# Substitutions in an antibody Fv against a YtkA-like domain

The surface covered by the antibody consisted of several β-strands and neighbouring loops of a YtkA-like domain-containing protein from Bradyrhizobium. All structures and binding changes described here were predictions of a computational model, not experimental observations.

Target sequence: MRSAGYAWYLVTIAALAASPVTAQQPPLALHIHTEHAMFQVLISPGHVGTDSFVLQLMSGDGSLLPVKEATLTLSLPGRGIAPLARKATLGGDGYWHVADVPIPQPGRWHLRIDARTASQNITLEDDVEVPAR

Starting Fv sequence: VH: EVQLVQSGAEVKKPGSSVKVSCKASGGTFRTDIFSWVRQAPGQGLEWMGAIFILFGSTNYAQKFQGRVTITADESTSTAYMELSSLRSEDTAVYYCARSTSAVSYFQYWGQGTLVTVSS VL: NFMLTQPHSVSESPGKTVTISCTRSSGDIGKNAVQWYQQRPGSAPTTVIYENNKRPSGVPDRFSGSIDSSSNSASLTISGLKTEDEADYYCQSAQPGPWHRIFGGGTKLTVL

Residues were numbered sequentially along each chain, not by an antibody numbering scheme. Each mutant carried one substitution and was compared with the template, the best design up to that point.

## Heavy-chain Leu54 to Ile

Changing heavy-chain Leu54 to Ile, in CDR-H2, gave a mutant that ranked far better than the starting design. The starting Fv could not be placed reliably on the target, whereas in the mutant the isoleucine rested against target Leu42, on a strand. Because the two side chains are hydrophobic isomers, the gain may have come from shape, with β-branching better suited to this surface. The mutant became the template.

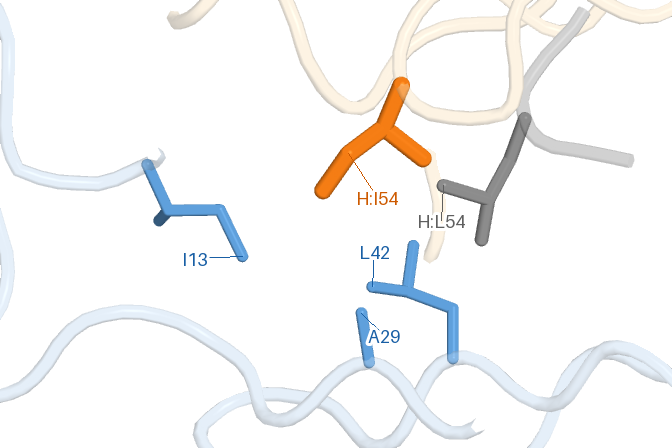
Heavy-chain Leu54 to Ile, with the old side chain in gray, the new one in orange, and target Ile13, Ala29 and Leu42 in blue. Here and below, any dashes link polar atoms that lie close in one sampled model; the discussion ignores those that don't recur across predictions.

## Light-chain Trp99 to Tyr

The substitution of light-chain Trp99 to Tyr, in CDR-L3, was predicted to be advantageous and was carried forward. Both rings lay against Leu64 in a target loop, so the contacts alone did not explain the gain. Tyrosine may have preserved the hydrophobic contact while fitting more easily than the larger indole.

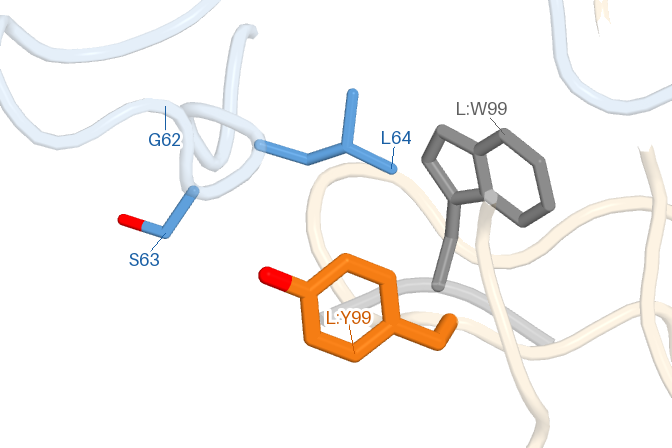
Light-chain Trp99 to Tyr with target Gly62, Ser63 and Leu64, the old binder superimposed on the new pose.

## Heavy-chain Ser101 to His

In CDR-H3, heavy-chain Ser101 to His was predicted to destabilize the complex severely. Serine had formed a hydrogen bond to target Ser44, which histidine replaced with packing against target Leu42 and Ser44. Elsewhere, heavy-chain Phe55 lost contact with target His31, and heavy-chain Ser99 lost both its hydrogen bond and its packing with target Asp93. The imidazole was probably too bulky to fit without disturbing its surroundings. The template was unchanged.

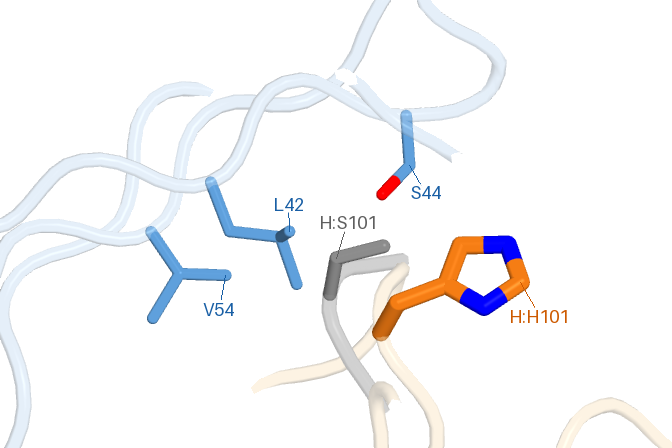
Heavy-chain Ser101 to His, shown with target Leu42, Ser44 and Val54.

## Light-chain Tyr99 to Phe

The light-chain Tyr99 to Phe mutant ranked worse, so tyrosine was retained. Phenylalanine kept the contact with target Leu64 and also reached target Gly94 and Tyr95, but the extra packing brought no net benefit. Tyrosine and tryptophan both carry a polar group that phenylalanine lacks, and a partly solvated ring edge may have suited this position, although no hydrogen bond to the target was identified.

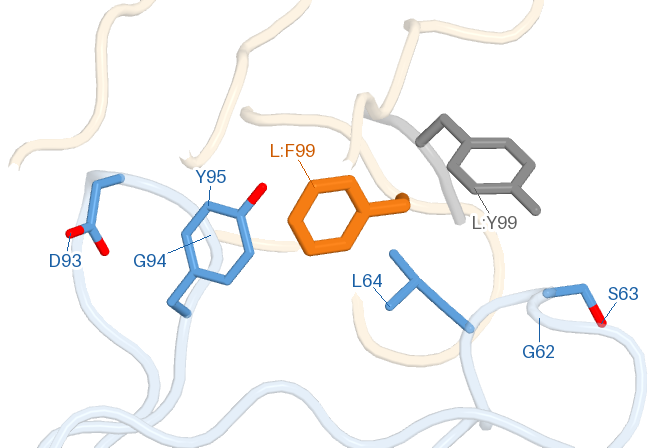
Light-chain Tyr99 to Phe, with target residues including Leu64, Gly94 and Tyr95.

## Light-chain Ala94 to Met

Changing light-chain Ala94 to Met, in CDR-L3, was predicted to be highly damaging. Alanine had sat against target Leu90, and methionine kept that contact while extending to target Gly92. However, light-chain Pro96 came away from target Leu90, and light-chain Arg101 lost its hydrogen bond to the backbone of target Asp93. The longer side chain appeared to displace its neighbours in the loop, and alanine was kept.

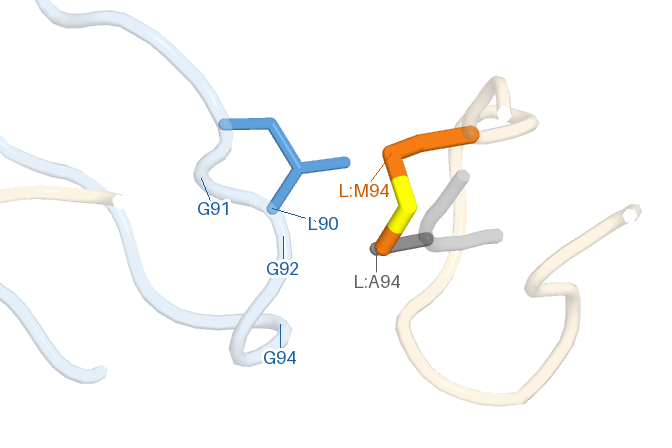
Light-chain Ala94 to Met beside target Leu90, Gly91, Gly92 and Gly94.

## Heavy-chain Val103 to Asp

Heavy-chain Val103 to Asp, in CDR-H3, ranked far worse and was discarded. Valine had only grazed target Asp93 and His97, yet with aspartate the Fv no longer had a well-defined position on the target. Repulsion from target Asp93, or the cost of partly burying a carboxylate, could have been responsible, but there was no reliable mutant structure against which to check either idea.

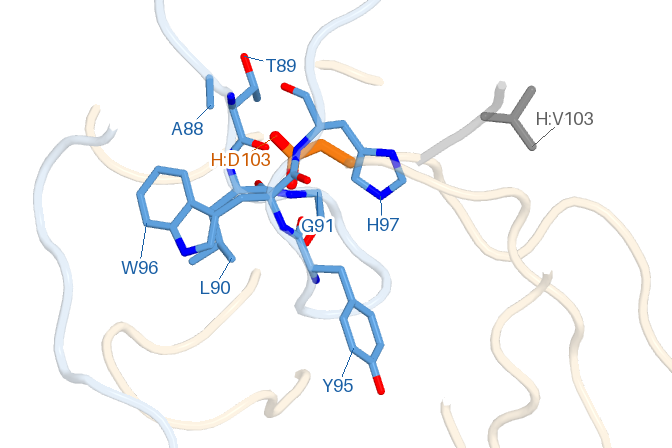
Heavy-chain Val103 to Asp, superimposed on the template's pose, with target residues including Leu90, Tyr95 and His97.

## Heavy-chain Ser101 to Ala

The substitution of heavy-chain Ser101 to Ala was predicted to stabilize the complex. The serine hydrogen bond to target Ser44 was given up, but alanine nestled against target Ser52 and Val54, and its backbone formed a hydrogen bond to target His97. Taken with the histidine mutant, this suggested a confined site where a methyl group let CDR-H3 settle onto the strands. This mutant became the template, retaining heavy-chain Ile54 and light-chain Tyr99.

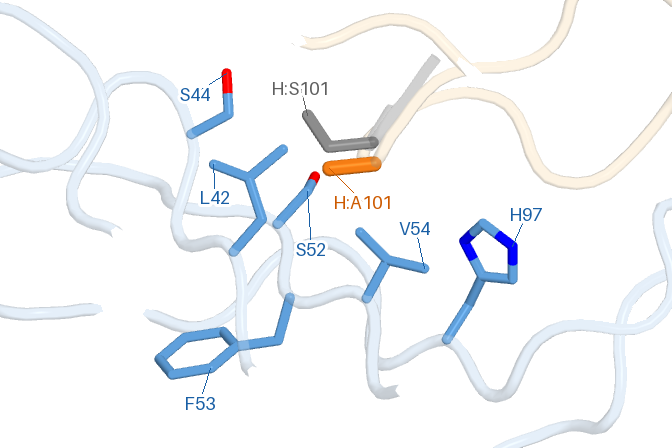
Heavy-chain Ser101 to Ala, with target residues including Ser44, Ser52, Val54 and His97.

## Heavy-chain Thr28 to Ser

Heavy-chain Thr28 to Ser, in CDR-H1, was predicted to be tolerated, ranking about level with the template. Neither residue made persistent contact with the target, which probably explained why removing a methyl group mattered so little. The substitution was not adopted.

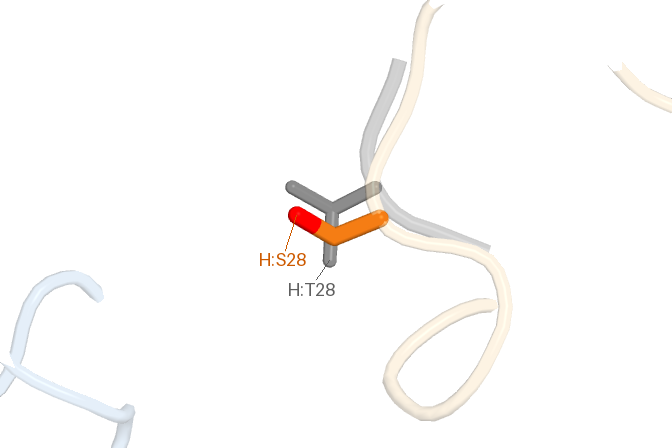
Heavy-chain Thr28 to Ser, with no target residue near enough to be drawn.

## Light-chain Asp28 to Ser

The ranking was essentially unchanged by light-chain Asp28 to Ser, in CDR-L1. Neither aspartate nor serine engaged the target consistently, so the negative charge seemed to contribute little to predicted binding. The template kept its aspartate.

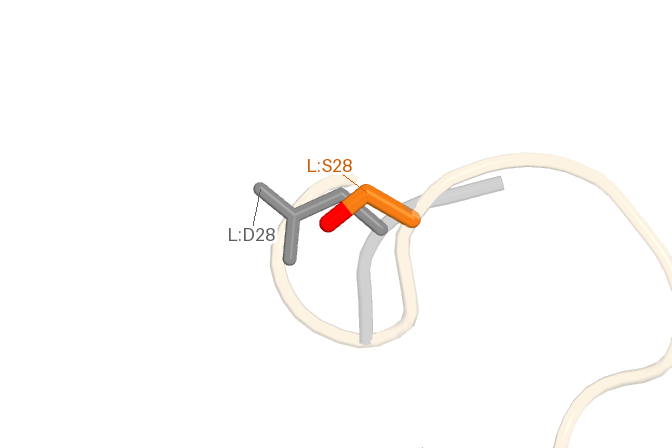
Light-chain Asp28 to Ser, with the target too distant to appear.

## Heavy-chain Ile33 to Val

The CDR-H1 mutant heavy-chain Ile33 to Val ranked far worse. Like isoleucine, valine touched target Tyr95, and light-chain Pro96 gained a contact with target Pro66. However, heavy-chain Ser99 lost its hydrogen bond and packing with target Asp93, and heavy-chain Ala101 separated from target Ser52. The extra carbon of isoleucine may have supported the placement of the adjacent CDR-H3, and isoleucine stayed in the template.

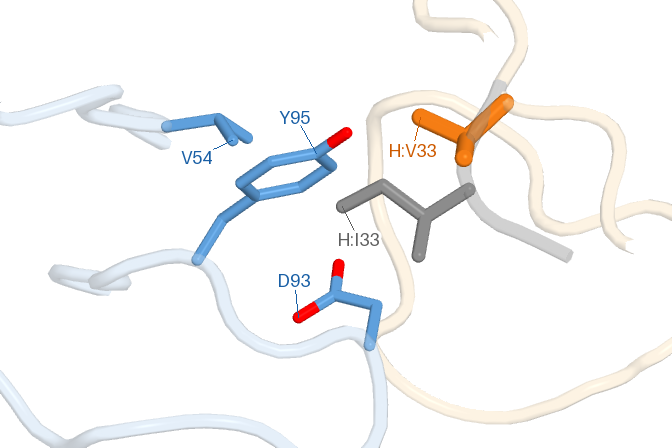
Heavy-chain Ile33 to Val, shown with target Val54, Asp93 and Tyr95.

## Light-chain Arg101 to Glu

A charge reversal in CDR-L3, light-chain Arg101 to Glu, was predicted to destabilize the complex greatly and was rejected. Arginine had hydrogen-bonded to the backbone of target Asp93 and lain against that residue and target Gly94. Glutamate only skimmed this stretch; it could not donate the same bond and was probably repelled by the aspartate.

Heavy-chain Ala101 also lost its contacts with target Ser52, Val54 and His97. New packing of heavy-chain Ile33, heavy-chain Phe106 and light-chain Tyr99, against target Asp93, Gly92 and Gly94 respectively, did not compensate.

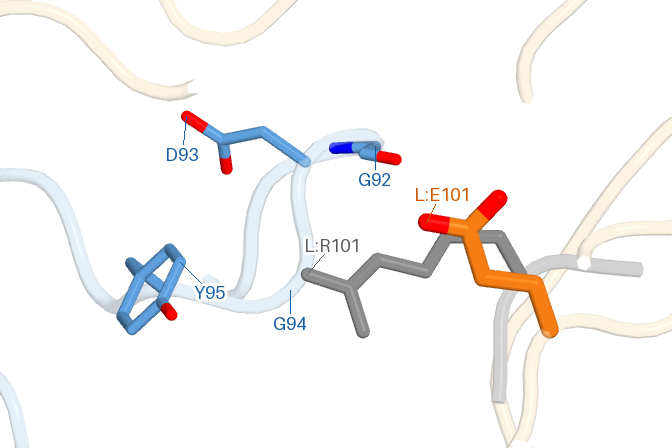
Light-chain Arg101 to Glu beside target Gly92, Asp93, Gly94 and Tyr95.

## Light-chain Gly97 to Asn

Light-chain Gly97 to Asn, in CDR-L3, was predicted to be very damaging. Glycine had lightly brushed the target loop from Leu64 to Val67, whereas asparagine pressed against target Pro66. Light-chain Arg101 gained a hydrogen bond to the backbone of target Gly92, but heavy-chain Ala101 lost its packing with target Ser52 and Val54 and its bond to target His97. Adding a side chain may have reshaped the loop or tilted the Fv. Glycine was retained.

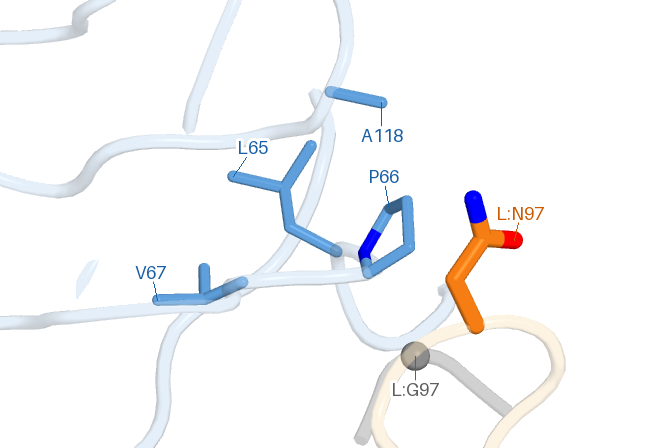
Light-chain Gly97 to Asn, with target Leu65, Pro66, Val67 and Ala118.

## Heavy-chain Ser104 to Arg

With heavy-chain Ser104 changed to Arg, in CDR-H3, the design ranked far worse and was set aside. Both residues made backbone-to-backbone hydrogen bonds with target Gly92 and Asp93 and lay against target His97. The contacts therefore did not account for the result, although confining a long, charged side chain may have been costly.

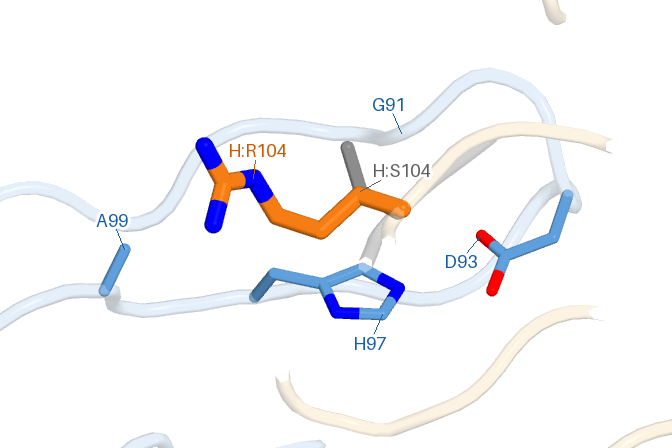
Heavy-chain Ser104 to Arg, shown with target Gly91, Asp93, His97 and Ala99.

## Light-chain Asn32 to His

Strong destabilization of the complex was predicted for light-chain Asn32 to His, in CDR-L1. Histidine made fuller contact with target Leu90, which asparagine had scarcely reached. Light-chain Pro96 gained packing with target Pro66 and Val67, and light-chain Arg101 gained a hydrogen bond to the backbone of target Gly94. Meanwhile, heavy-chain Ser57 lost its hydrogen bond to target Gln40, and heavy-chain Ala101 left target Ser52 and Val54. The ring may have shifted the Fv toward light-chain contacts at the expense of heavy-chain ones. The substitution was not kept.

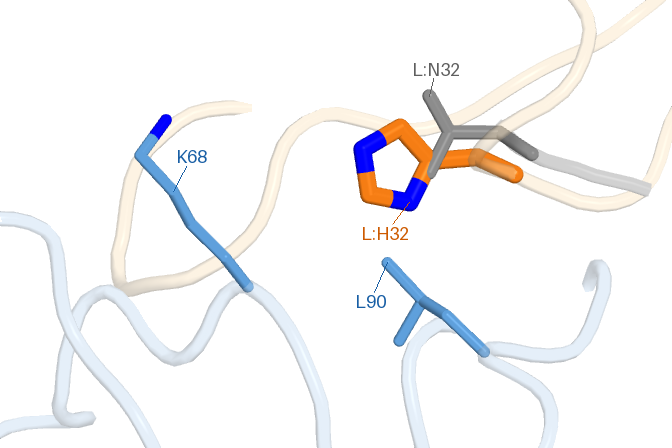
Light-chain Asn32 to His beside target Lys68 and Leu90.

## The final design and the preferences of the target

The best design combined heavy-chain Leu54 to Ile, light-chain Trp99 to Tyr and heavy-chain Ser101 to Ala. It ranked far better than the starting Fv, and its interface was predicted with confidence.

Final Fv sequence: VH: EVQLVQSGAEVKKPGSSVKVSCKASGGTFRTDIFSWVRQAPGQGLEWMGAIFIIFGSTNYAQKFQGRVTITADESTSTAYMELSSLRSEDTAVYYCARSTAAVSYFQYWGQGTLVTVSS VL: NFMLTQPHSVSESPGKTVTISCTRSSGDIGKNAVQWYQQRPGSAPTTVIYENNKRPSGVPDRFSGSIDSSSNSASLTISGLKTEDEADYYCQSAQPGPYHRIFGGGTKLTVL

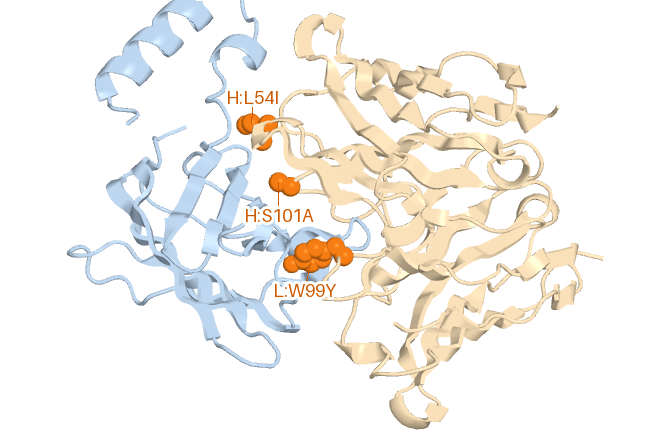
The final complex, with the target in pale blue, the binder in pale orange and the side chains that differ from the start as orange spheres.

On the target strands, the predictions favored closely fitted hydrophobic side chains: heavy-chain Ile54 on target Leu42, heavy-chain Ile33 on target Tyr95, and the small heavy-chain Ala101 on target Ser52 and Val54. Heavy-chain Phe52 and Phe55 extended this packing, and heavy-chain Ser57 hydrogen-bonded to target Gln40 and Gln56, although these positions were not varied.

Around target Gly92 and Asp93, the favored design relied on hydrogen bonds from heavy-chain Ser99, the backbone of heavy-chain Ser104, and light-chain Gln92 and Arg101. The predictions also preferred the compact light-chain Ala94 against target Leu90, and light-chain Tyr99 over either other aromatic residue tried against target Leu64.

They disfavored acidic substitutions near target Asp93, shortening of heavy-chain Ile33, and bulkier residues at heavy-chain positions 101 and 104 or light-chain positions 32, 94 and 97. Added local contact was repeatedly accompanied by losses elsewhere, so the predictions favored side chains that allowed the strands and the Asp93 loop of the target to be engaged together.